A tryptophan ends the chain of the target, a bacterial TrmB family transcriptional regulator, and forms part of a site built mostly from loops. An 88-residue helical minibinder is set against this site and altered by single swaps, each compared with the baseline, the best design so far. Every structure and binding effect described here is computed, not measured.

Target sequence: MKIKLNIQYIQNLTNNEAFTYFCTLVTIANNPDATIKDVVRTCGIGETTVFKHLKKFDELGYLVIDRTGTYNTYRYTEPDRLYITIDSDLLNINGNKNQLGALIRLKSYTRIGTNVVDLSLNRIVHEVSIQHDSIYFALENGILERNDKKTYFTFIHPAFTHIW

Starting binder sequence: GLSLREQIEERKKEFMRQFREAARQYAGKNADRAERFMRRQFDKFRRKYLKKYGGSTDPRAVKRFFQEFFDYLAEDGKFDRGERIARQ

At the outset, binder helix 1 lies against target I7, R81 to Y83, I112, I163 and the terminal W164. Helix 3 meets target V116, E145, N147 and Y152, the following loop reaches K149, and helix 4 covers R111, I112 and V116.

## Step 1: E83R

For E83R, in binder helix 4, the predicted affinity declines steeply from the baseline. The glutamate rests against target R111 and I112, forming a salt bridge with the former and a hydrogen bond to the backbone of the latter. With arginine, the binder cannot be placed reliably, plausibly because a positive charge now faces R111. E83 stays.

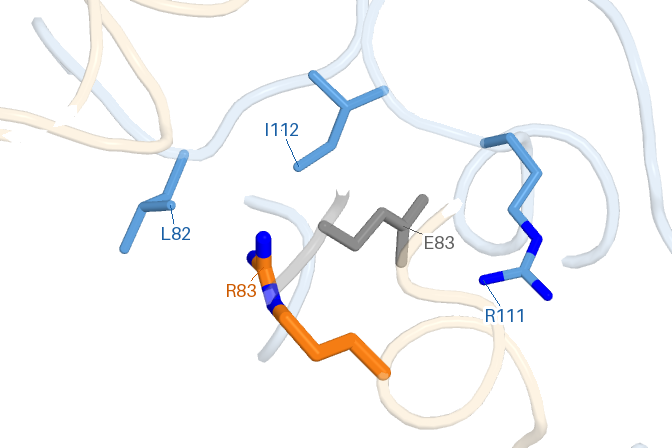
E83R laid onto the earlier design's pose, with the old side chain in gray, the new in orange and target L82, R111 and I112 in blue. Dashes in these pictures mark polar contacts in a single prediction; the text counts only contacts that most of the models share.

## Step 2: E83Y

Versus the baseline, the E83Y variant is expected to be a much weaker binder. Again no dependable arrangement of the complex emerges. Tyrosine is neutral, so repulsion alone cannot explain both results, and the loss of glutamate's polar contacts is a likelier common cause.

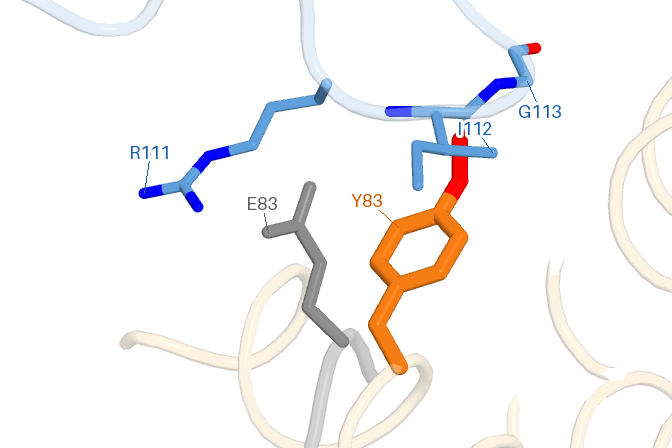
E83Y beside target R111, I112 and G113.

## Step 3: Y26R

The Y26R variant is kept as the new baseline, being predicted to bind far better. In helix 1, the tyrosine leans on target I7, L82 and I112. Arginine gives up L82, retains I7 and I112, and adds a hydrogen bond to the backbone of target T110. Its aliphatic stem apparently supplies packing while its tip reaches a backbone carbonyl.

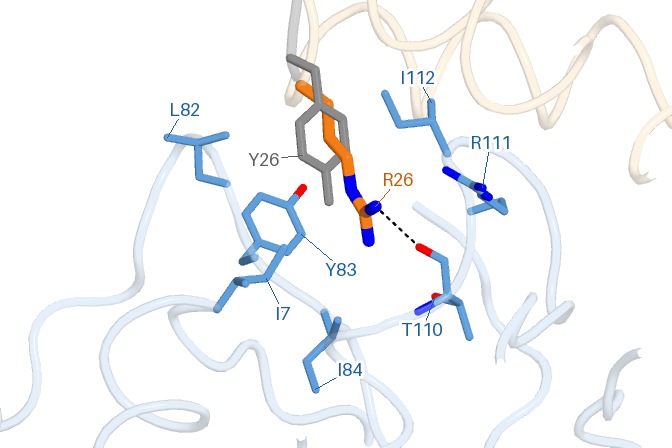
Y26R among target I7, L82, Y83, I84 and T110 to I112.

## Step 4: R26W

If we introduce R26W, we see much looser binding in the model. The tryptophan contacts target L82 and I112 and bonds through its backbone to R81, but I7 and the T110 bond are lost. Binder Q25 also shifts its bond from the backbone of target Y83 to the side chain. A bulky ring seems a poor substitute for arginine's flexible, polar reach.

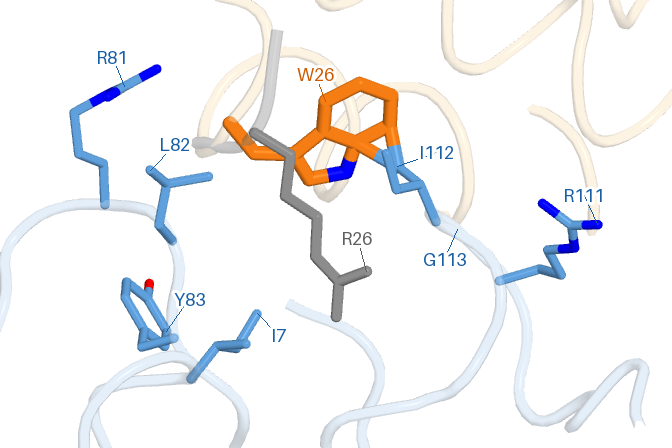
R26W with target I7, R81 to Y83 and R111 to G113.

## Step 5: E21W

Carrying E21W, the binder is greatly impaired in predicted binding. Both glutamate and tryptophan at this helix 1 position lie against target W164, so the contacts do not explain the decline. Pairing one aromatic ring with another evidently guarantees no advantage, and E21 is retained.

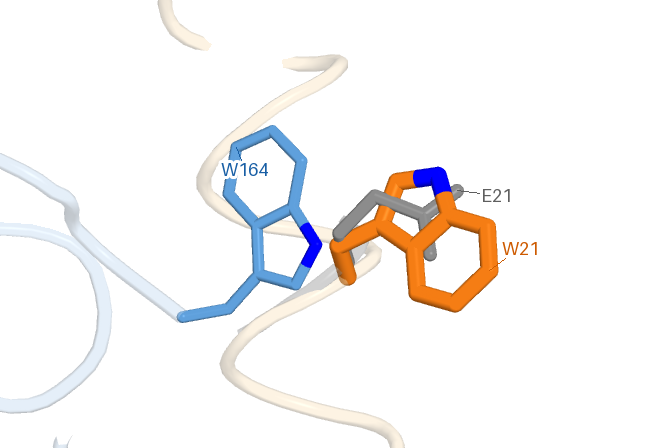
E21W next to target W164.

## Step 6: Q18N

With Q18N, the binder is computed to bind more strongly than the baseline. Glutamine in helix 1 presses against target I163 and W164, whereas asparagine, one methylene shorter, only grazes them. The end of the target chain may be better accommodated by a short neighbour. N18 joins R26 in the baseline.

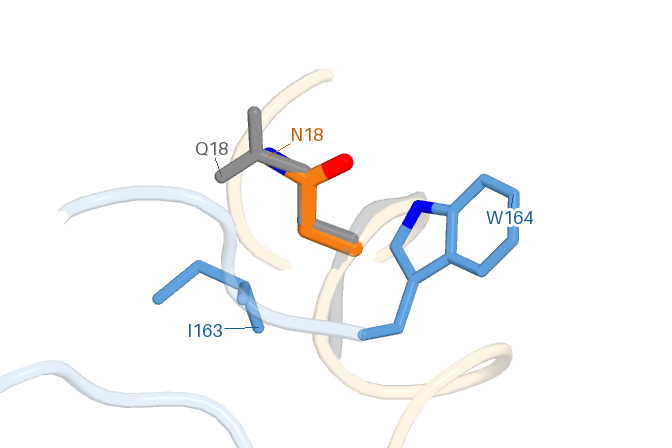
Q18N facing target I163 and W164.

## Step 7: E75R

For E75R, predicted affinity shows no real departure from the baseline. This binder loop residue loses its salt bridge with target K149, placing a like charge nearby and settling against T151. Binder D71 exchanges its bonds to target N147 and Y152 for a bond to T151 and a salt bridge with K149. Binder K63 pairs with target E145, while R26 loses its T110 bond. Gains and losses may cancel, and E75 stays.

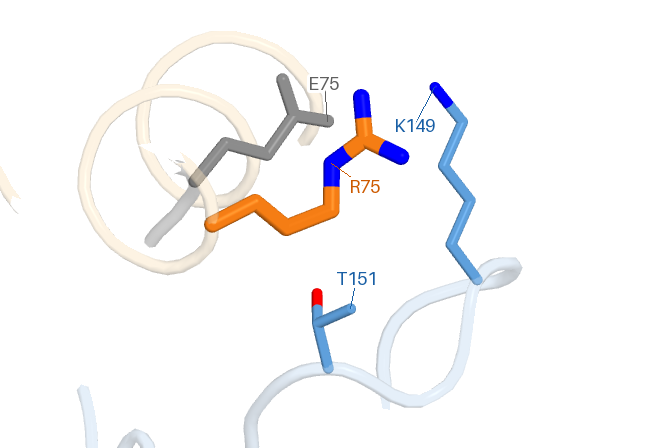
E75R near target K149 and T151.

## Step 8: R26Y

Against the baseline, the R26Y variant is predicted to be much the weaker binder. The restored tyrosine touches target L82 and I112 and bonds through its backbone to R81, without reaching I7 or T110. Binder Q25 loses its bonds to target L82, and binder A74 leaves Y152. Salt bridges gained from binder K63 to E145 and from E83 to R111 apparently cannot compensate, so R26 remains.

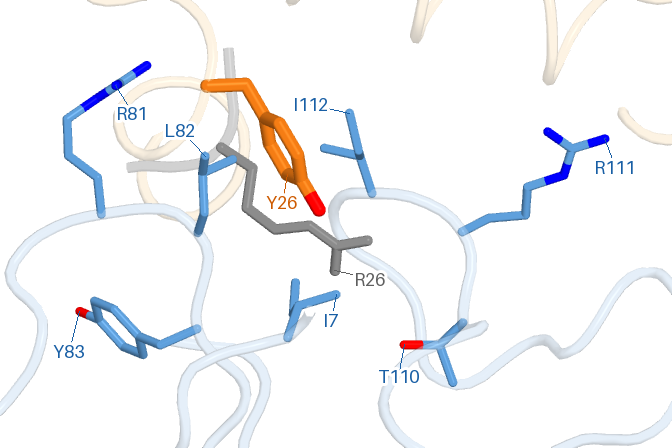
R26Y among target I7, R81 to Y83 and T110 to I112.

## Step 9: F79T

The F79T variant is dropped, as it is modelled to bind far worse. The phenylalanine of helix 4 spans target R111, V116 and D118, and with threonine the binder's position becomes uncertain. A small, branched side chain probably cannot cover the surface that the ring does.

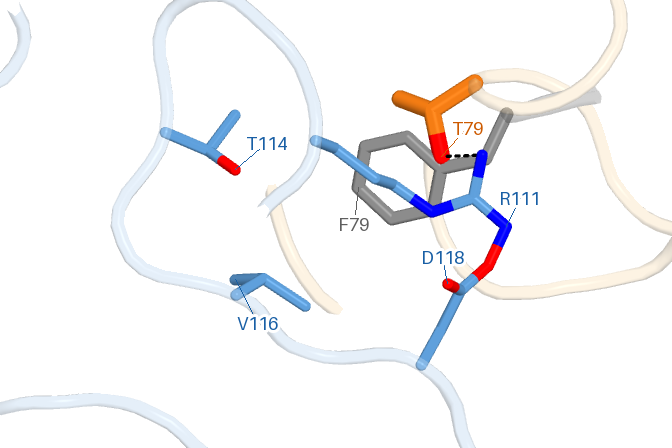
F79T with target R111, T114, V116 and D118.

## Step 10: N18R

Introducing N18R gives much looser predicted binding. Arginine restores close contact with target I163 and W164, but binder Q25 trades its side-chain bonds to the backbone of target L82 and Y83 for one to the Y83 side chain. Binder D71 also loses its bond to target Y152. Extra bulk here may push helix 1 out of position.

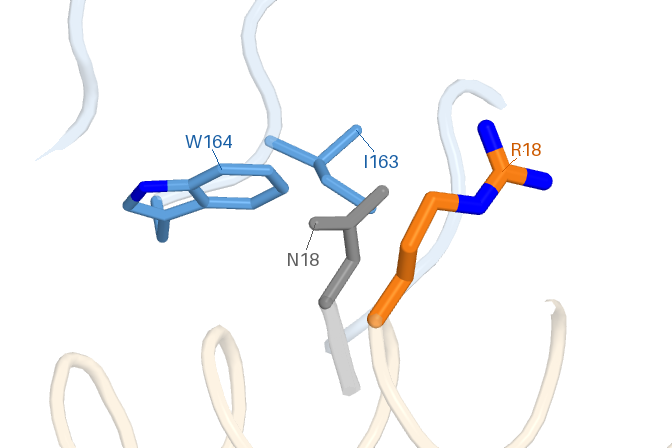
N18R beside target I163 and W164.

## Step 11: A23I

Bearing A23I, the binder is severely impaired in computed binding. The alanine in helix 1 only brushes target I112, while isoleucine sits firmly on it. Binder Q25 turns from the L82 and Y83 backbone toward the side chains of target Y83 and W164, R26 gains a bond to the T110 side chain, and F79 leaves target D118. The larger residue may act as a wedge.

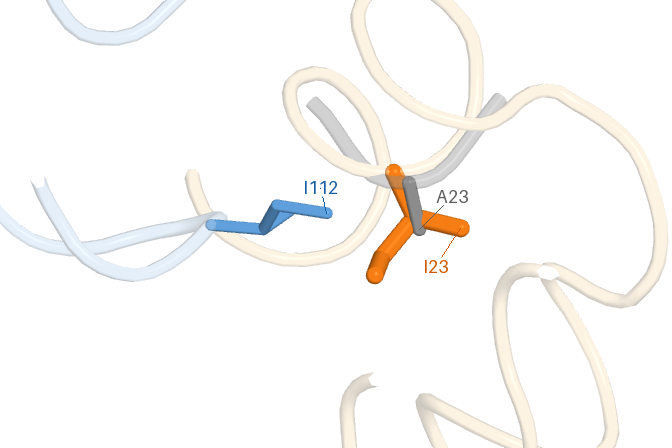
A23I next to target I112.

## Step 12: F79R

With F79R, the binder is expected to bind far more weakly than the baseline. No trustworthy placement is found once the ring against target R111, V116 and D118 is gone. Repulsion from R111 could contribute, but since neutral threonine also fares badly, the missing hydrophobic face is the simpler explanation.

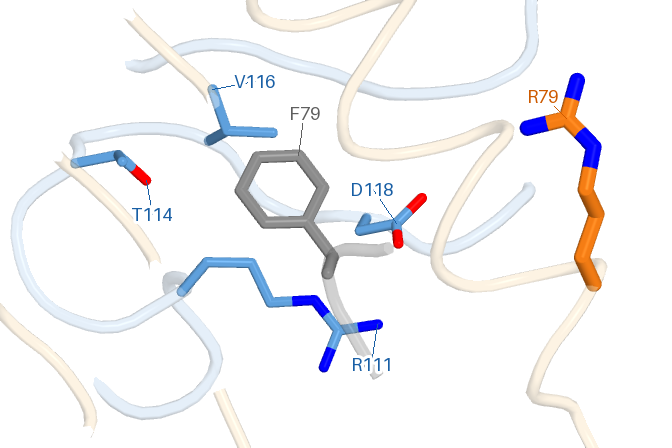
F79R laid onto the earlier design's pose, with target R111, T114, V116 and D118.

## Step 13: Q25E

For Q25E, in helix 1, predicted affinity falls far below the baseline. Glutamate keeps the main-chain bond with target L82 and the packing on Y83, but loses glutamine's side-chain bonds to their backbone. It gains contact with W164, and binder R26 adds a bond to the T110 side chain. The likely difficulty is that a carboxylate, unlike an amide, cannot donate a hydrogen bond to a backbone carbonyl.

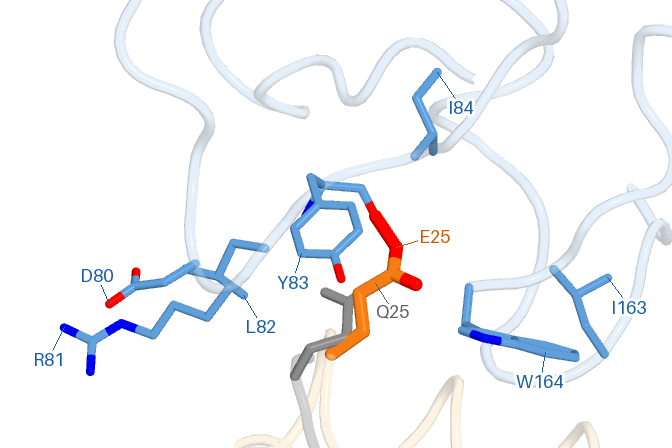
Q25E with target D80 to I84, I163 and W164.

## Step 14: N18I

Versus the baseline, the N18I variant is predicted to be the weaker binder, though by less than N18R. Isoleucine fits closely against target I163 and W164. Binder Q25 loses a bond to the L82 backbone and gains one to the Y83 side chain, while binder D71 and A74 lose contacts with target Y152. Closer packing at position 18 again seems to carry a cost.

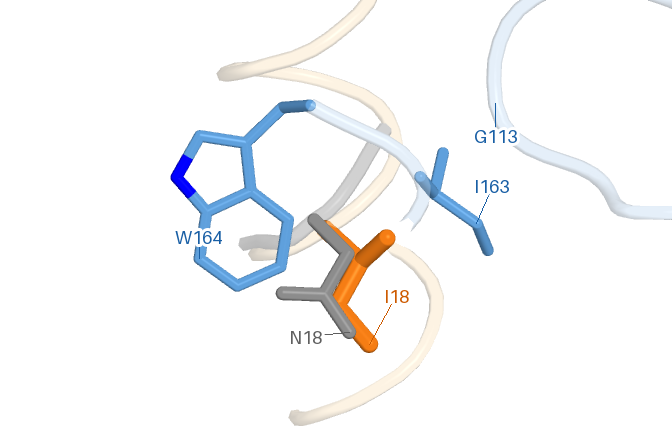
N18I near target G113, I163 and W164.

## Step 15: F70Y

The F70Y variant brings neither gain nor loss in predicted binding. Either ring at this helix 3 position rests on target V116 and Y152. The added hydroxyl makes no new bond and appears merely tolerated, so F70 is retained.

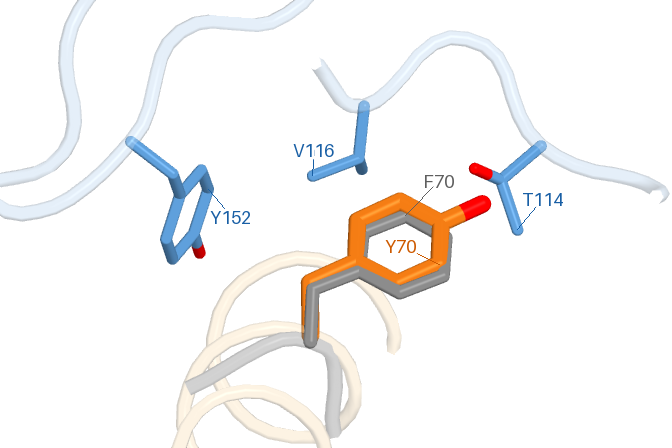
F70Y with target T114, V116 and Y152.

## The resulting design

The best design carries Y26R and Q18N. It is predicted to bind far better than the start, and its interface is modelled with confidence.

Final binder sequence: GLSLREQIEERKKEFMRNFREAARQRAGKNADRAERFMRRQFDKFRRKYLKKYGGSTDPRAVKRFFQEFFDYLAEDGKFDRGERIARQ

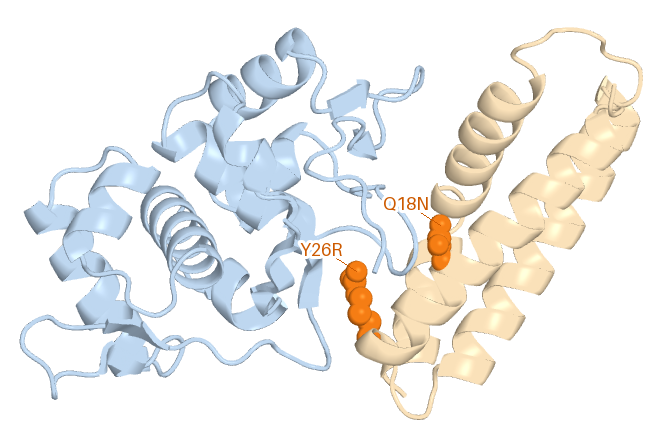
The final complex, with the target in pale blue, the binder in pale orange and the changed side chains, N18 and R26, as orange spheres.

Along binder helix 1, the predictions favor side chains that hydrogen-bond to the target's backbone: glutamine at 25 for L82 and Y83, and arginine at 26 for T110, with packing on I7 and I112. They also favor small residues nearby, asparagine at 18 and alanine at 23, and glutamate over tryptophan at 21. In helix 4, they favor phenylalanine at 79, across target R111, V116 and D118, and glutamate at 83, which keeps its bond to the I112 backbone although its R111 salt bridge is absent from the final model.

Binder helix 3 engages target Y152 through Q67, F70, D71 and A74. Position 70 accepts phenylalanine or tyrosine, and loop position 75 tolerates charge reversal. The swaps to avoid, on these predictions, are aromatic rings at 26, an acid at 25, loss of the ring at 79 or the acid at 83, and added bulk at 18, 21 or 23.